# Substitutions in a minibinder against a Bacillales DNA polymerase beta domain protein

The target was a DNA polymerase beta domain protein region from Bacillales, possibly one domain of a larger protein.

Target sequence: MMSLDKNIEYRLQLIKPILQEKYNVRKIGVFGSFARGEQTGKSDIDILVEFSKPIGLDFVELKNFLEKTLGKKVDLVTVNALKPQLKEVILSEVIYQ

The binder was a helical miniprotein of 87 residues.

Starting sequence: SKEEEILEKLERIFKNADTPEGKKVIEEAKQAFEKPYNLYVPEFDLAYEQMLEFLKKYAKSEEEAEELYNEIMKLIEELVEEYLKQQ

In silico complex, binder last:
Amino acid sequence: MMSLDKNIEYRLQLIKPILQEKYNVRKIGVFGSFARGEQTGKSDIDILVEFSKPIGLDFVELKNFLEKTLGKKVDLVTVNALKPQLKEVILSEVIYQ
Amino acid sequence: SKEEEILEKLERIFKNADTPEGKKVIEEAKQAFEKPYNLYVPEFDLAYEQMLEFLKKYAKSEEEAEELYNEIMKLIEELVEEYLKQQ
């Protein structure tokens, strides 16, 4: 069973109201090495996000906010930006919060 | 490099990101040059529209803003093509 770092889960749950209210985030999940438990100390956190409506340039602010919250570099990706051949695999491993 | 030249122009127009709008534009450009895969994603259409809007607001002329915007978009398109070829 894949297990996400509990500190990451806790921090994302803590800011979820801000994500929803300020950044229009509908769904947020972790995928990649952190979702598979294969991360190293230098691994970026891969985060999959879906929005209820477009946020424009605030996407950059959201990425920076997540990095500050989690204390690590974040690769913030939307579902439509996923490479087609990786989409099924990523969606099968993502751990939504 | 083309990226450095563009970023220098952006910093001049926005006075080294001293405004919230300028900071967002410069950071978006940096992220797009590093990871260009969002260029054709509909969720980013608003971001690129806002980039042009803010350039027009702070540049010395609408022509300067549009020229720089076109330079940015052209570079991002080139980087996306390179990114896709490596798949």

The site on the target included a helix bearing the nonpolar Leu57, Phe59 and Val60 among the charged Asp58, Glu61 and Lys63. It extended to the preceding loop at Pro54 and Gly56, a strand carrying Asp75 and Thr78, and the nearby Asn80, Ala81 and Lys83. The binder faced this surface mainly with helices 2 and 3 and the loop between them.

All structures and binding changes here came from a model's prediction and assessment of each interface, not from measurement. Each step was built on and compared with the best design so far, called the reference.

Step 1. N38V made the design much less likely to bind, by the model. Asn38, in the binder's loop, had only grazed target Ala81, and with valine no reliable complex emerged. So light a contact does not explain the loss, though a branched side chain may have suited the loop's shape poorly.

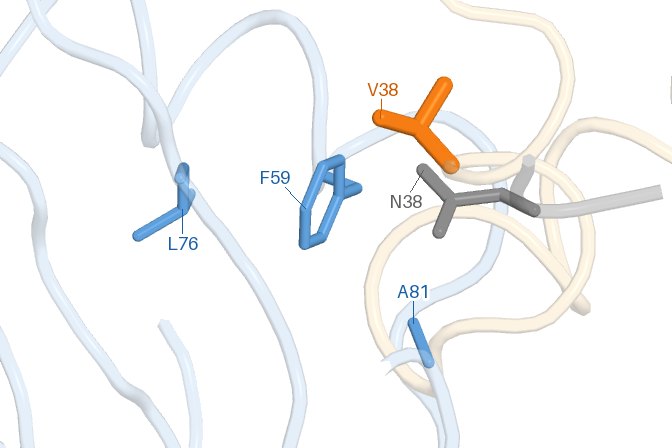
N38V laid onto the reference pose near target Phe59, Leu76 and Ala81, with the old side chain gray, the new one orange and target residues blue. Here and below, any dashes link polar atoms that lie close in one sampled model; some don't hold up in repeat predictions, and the text doesn't count them.

Step 2. With V25A+E43A, computed binding went down sharply. Binder Val25 in helix 2 had just brushed target Leu57, while Glu43 in helix 3 had rested against target Asn80 and hydrogen-bonded to it. Alanine cannot make that bond, a possible reason why the model could no longer place the binder, but the two effects were not separated.

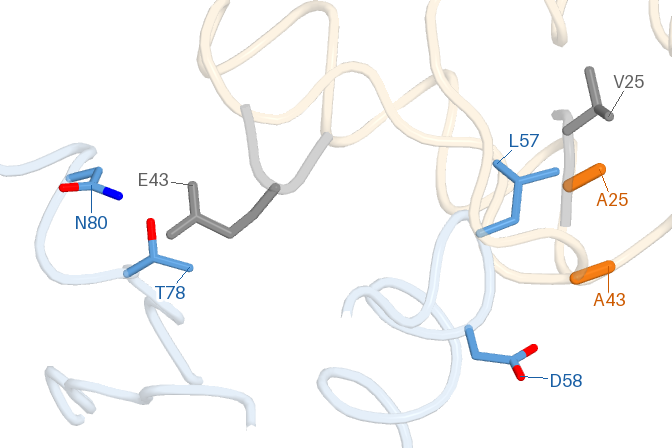
V25A+E43A laid onto the reference pose, with target Leu57, Asp58, Thr78 and Asn80.

Step 3. E28D+E43V was predicted to be strongly deleterious. Glu28 in binder helix 2 had lain against target Leu57 and Val60, and aspartate offers such neighbors less hydrocarbon. Valine at 43 removed the group that bonded to target Asn80. Either change could account for the lack of a dependable pose.

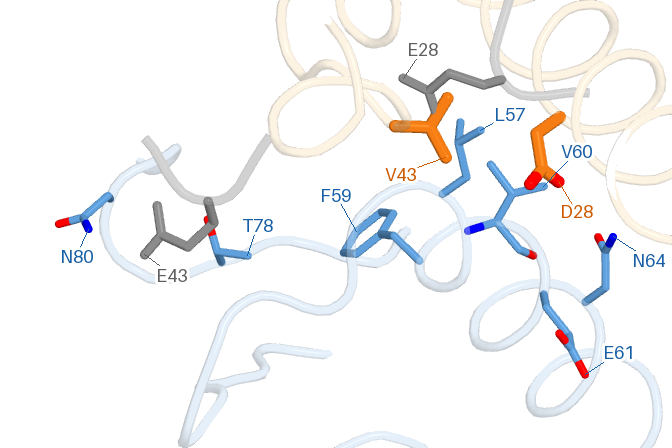
E28D+E43V overlaid on the reference pose, near target Leu57, Val60, Thr78 and Asn80.

Step 4. The F44L variant was predicted to bind far more weakly. Phe44 in binder helix 3 had met target Phe59, and the variant had no convincing placement. Since leucine is also nonpolar, the size or flat face of the ring probably mattered.

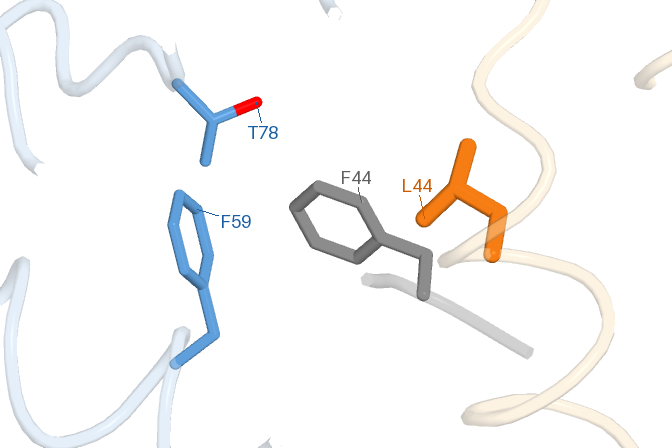
F44L laid onto the reference pose beside target Phe59 and Thr78.

Step 5. E5R lowered computed binding. Glu5 in binder helix 1 had made no consistent contact with the target, yet the variant's pose was uncertain. The contacts offer no explanation, and any effect of the charge reversal was presumably indirect.

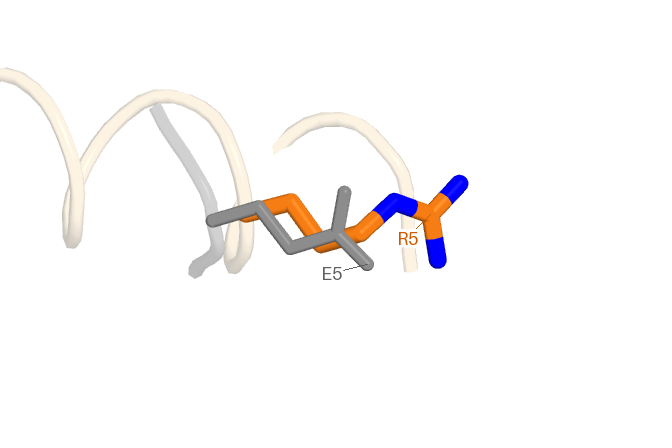
E5R, with no target residue near enough to be drawn.

Step 6. E43Q left the binder far less likely to bind, by the model. Glutamine retains the size of Glu43 and could in principle still hydrogen-bond to target Asn80, but no well-defined complex was found. This suggested that the position needed the negatively charged carboxylate itself.

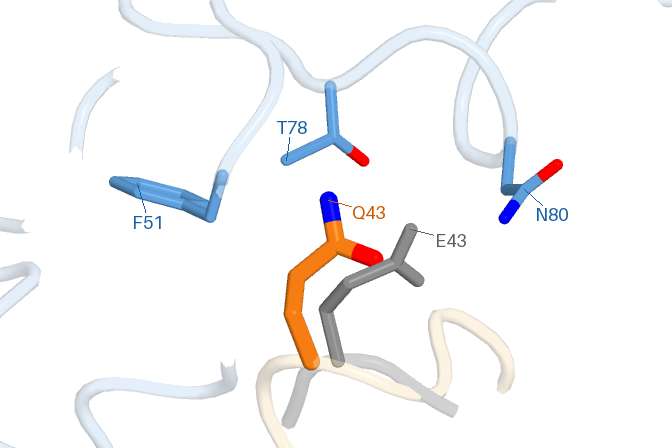
E43Q overlaid on the reference pose, with target Phe51, Thr78 and Asn80.

Step 7. M51W was predicted to be highly deleterious. Met51 in binder helix 3 had made only glancing contact with target Leu57, and the variant could not be positioned reliably. A rigid, bulky indole may have crowded the interface or the binder's own helices.

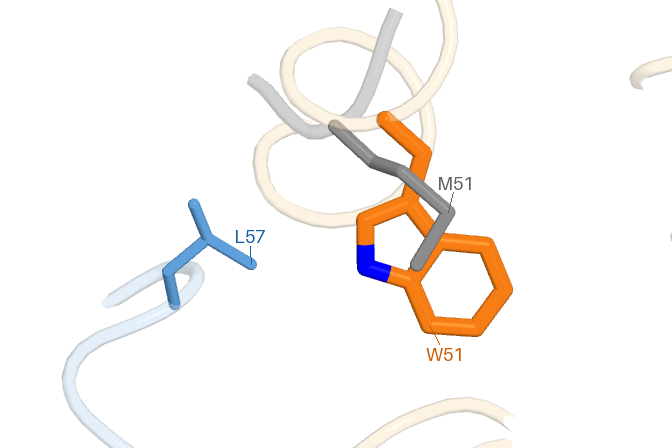
M51W beside target Leu57.

Step 8. Computed binding fell steeply with Q50F+Q87R. Gln50 in binder helix 3 had touched target Leu57 and hydrogen-bonded to its backbone, and the binder's terminal Gln87 had bonded to target Lys83. Phenylalanine cannot make the first bond, and arginine would bring positive charge toward a lysine. Both were plausible liabilities, but with paired changes and no trustworthy pose, neither could be singled out.

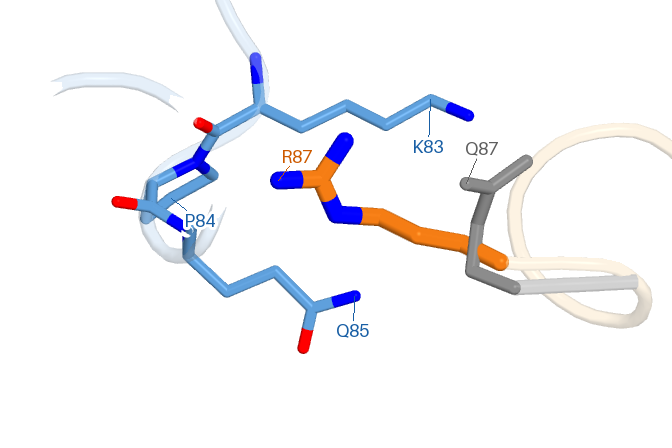
Q87R laid onto the reference pose near target Lys83, Pro84 and Gln85.

Step 9. Q31E+N38D was predicted to weaken binding greatly. Gln31 in binder helix 2 had leaned on target Lys63, while binder Asn38 had been marginally in touch with target Ala81. Both substitutions preserved shape and added negative charge. Although glutamate might have paired with the lysine, the model settled on no clear complex, suggesting that at least one new charge was poorly tolerated.

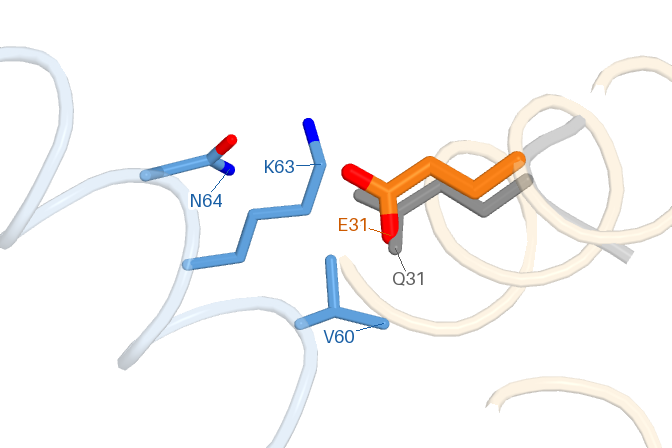
Q31E overlaid on the reference pose, with target Val60, Lys63 and Asn64.

Step 10. With Y37F, the model rated binding much less likely. Tyr37 in the binder's loop had sat against target Ala81, and removing just its hydroxyl left the pose in doubt. No hydrogen bond from that hydroxyl to the target had been seen, so the contacts leave this unexplained. The starting design was still the reference.

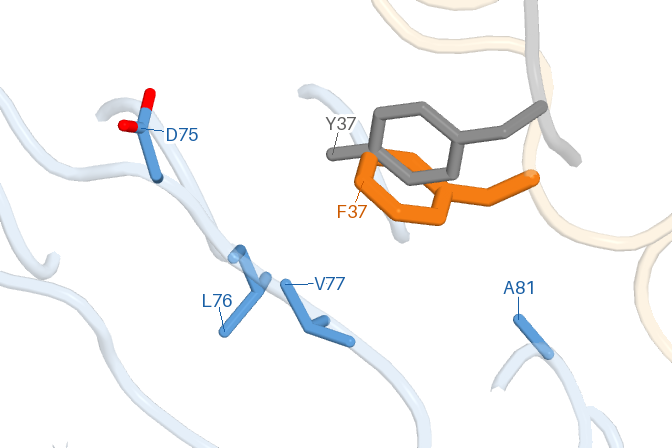
Y37F with target Asp75, Leu76, Val77 and Ala81.

Step 11. The Q31L variant was predicted to bind far more tightly and became the reference. Where binder Gln31 had contacted target Lys63, leucine reached target Phe59. Covering that aromatic ring with a nonpolar side chain was the likely source of the gain. Elsewhere, binder Glu43 came against target Thr78, and binder Gln87 lost its hydrogen bond to target Lys83, which therefore seemed dispensable.

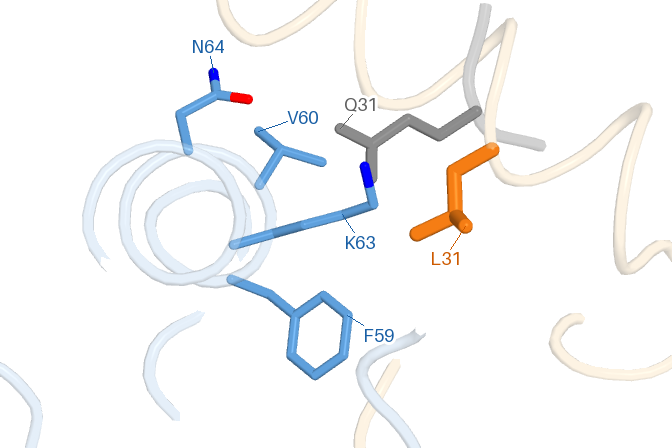
Q31L among target Phe59, Val60, Lys63 and Asn64.

Step 12. A47I, added to the Q31L reference, sent computed binding far down. Ala47 in binder helix 3 had fitted against target Gly56 and Leu57, whereas isoleucine touched Gly56 and Phe59. Contacts appeared with target Lys63 and Thr78, but binder Lys24 lost its salt bridge to target Glu61, and binder Glu28 parted from target Val60. The larger side chain probably shifted the binder where its helix ran close to the target backbone.

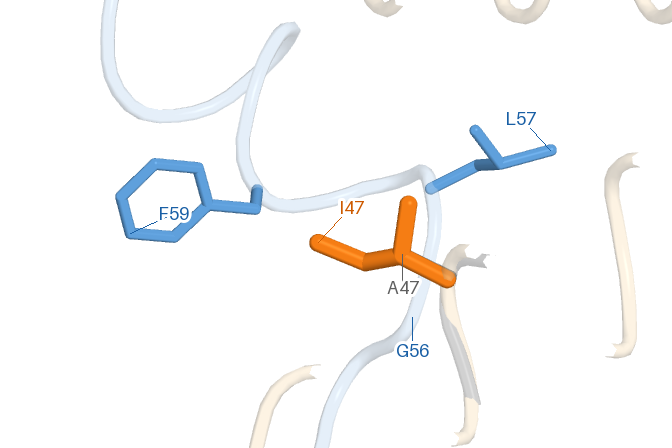
A47I next to target Gly56, Leu57 and Phe59.

Step 13. K24M+L46R was predicted to be severely deleterious. Lys24 in binder helix 2 had formed salt bridges with target Asp58 and Glu61 while lying along Leu57 and Val60. Leu46 in binder helix 3 had covered target Pro54 and Gly56. Methionine cannot form salt bridges, and arginine added length and charge beside the target loop, so either might have cost the variant a credible pose.

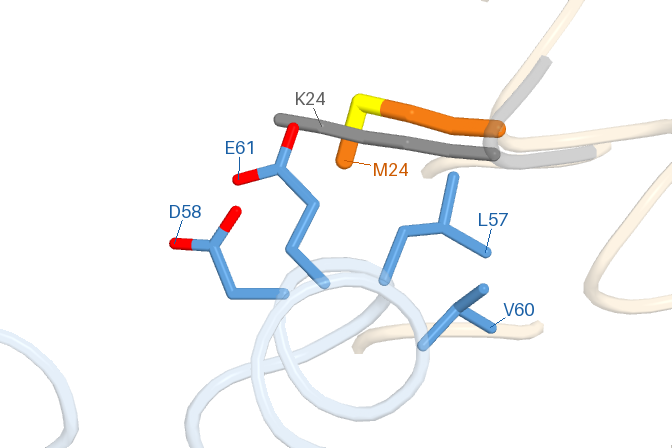
K24M with target Leu57, Asp58, Val60 and Glu61.

Step 14. E43K gave much weaker predicted binding. Binder Glu43 had contacted target Thr78 and hydrogen-bonded to Asn80, and the lysine variant had no secure placement. Like E43Q, this fitted a need for a carboxylate beside these polar groups.

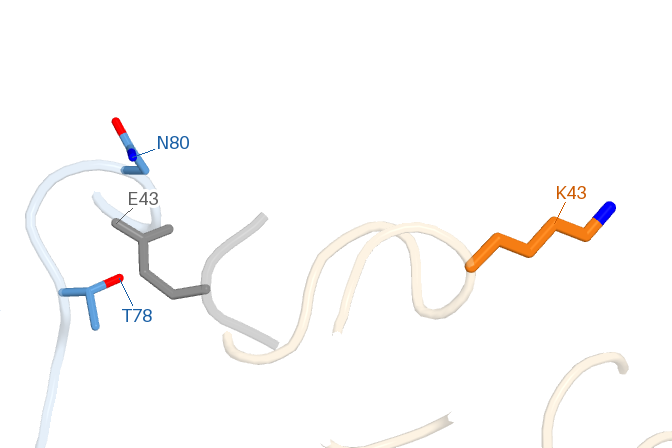
E43K laid onto the reference pose near target Thr78 and Asn80.

Step 15. With E28L+L46Q, computed binding went up, and both substitutions joined Q31L in the reference. Binder Leu28 met target Leu57 and Val60 just as glutamate had, but without a charge beside those nonpolar groups. Binder Gln46 kept the contact with target Gly56 and gave up Pro54. Among other shifts, binder Leu31 reached target Lys63 and binder Tyr37 reached target Lys83, while packing around target Asn80 loosened. A better hydrophobic match at 28 is a reasonable inference, though neither substitution was tested alone.

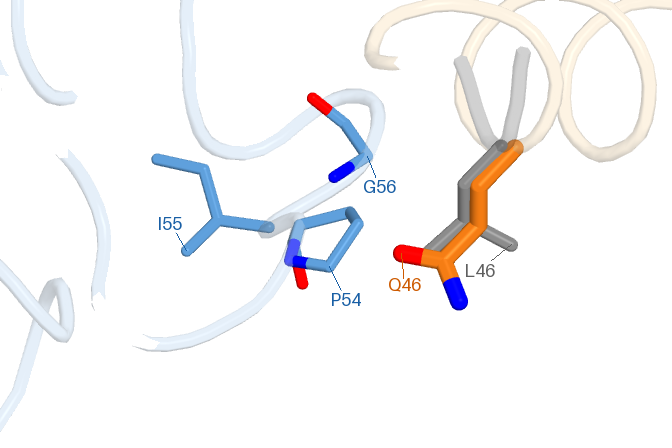
L46Q beside target Pro54, Ile55 and Gly56.

Step 16. E27H+Y83W was predicted to be deleterious and was not kept. In binder helix 2, His27 still touched target Val60 but lacked the hydrogen bond that Glu27 had made to target Asn64. In helix 4, Trp83 stayed against target Lys83 without the tyrosine's hydrogen bond. Binder Tyr37 regained contact with target Ala81, but losing either bond, or both, may have outweighed that.

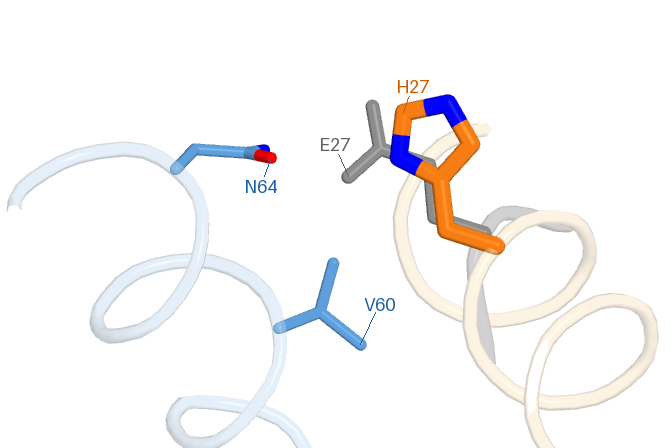
E27H near target Val60 and Asn64.

The best design was that of step 15, carrying E28L+Q31L+L46Q. It was predicted to bind far more tightly than the start, with a confidently modelled interface.

Final sequence: SKEEEILEKLERIFKNADTPEGKKVIELAKLAFEKPYNLYVPEFDQAYEQMLEFLKKYAKSEEEAEELYNEIMKLIEELVEEYLKQQ

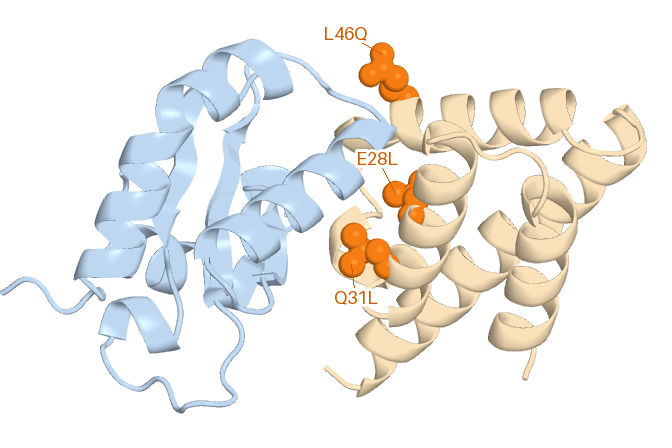
The whole final complex, with the target pale blue, the binder pale orange and the side chains that differ from the start as orange spheres.

The predictions favored nonpolar cover for target Leu57, Phe59 and Val60. Binder Leu31, Leu39 and Phe44 gathered around Phe59, while binder Leu28 and Phe54 met Leu57. The clearest evidence was for leucine at 31 and phenylalanine at 44, since Leu28 and Gln46 were supported only as a pair. Position 47, facing target Gly56, appeared to need a small side chain.

Around that patch, the predictions favored matched polar partners, most clearly binder Glu43, hydrogen-bonded to target Thr78 and Asn80. The best binder also paired its Lys24 with target Asp58 and Glu61, its Glu27 with Asn64, its Lys35 and Asn38 with Asp75, its Gln50 with the Leu57 backbone, and its Tyr83 with Lys83, although most of these were never varied alone. The model disfavored replacing the acid at binder position 43, adding bulk at 47 or 51, and even modest changes to Tyr37 and Asn38 in the binder's loop.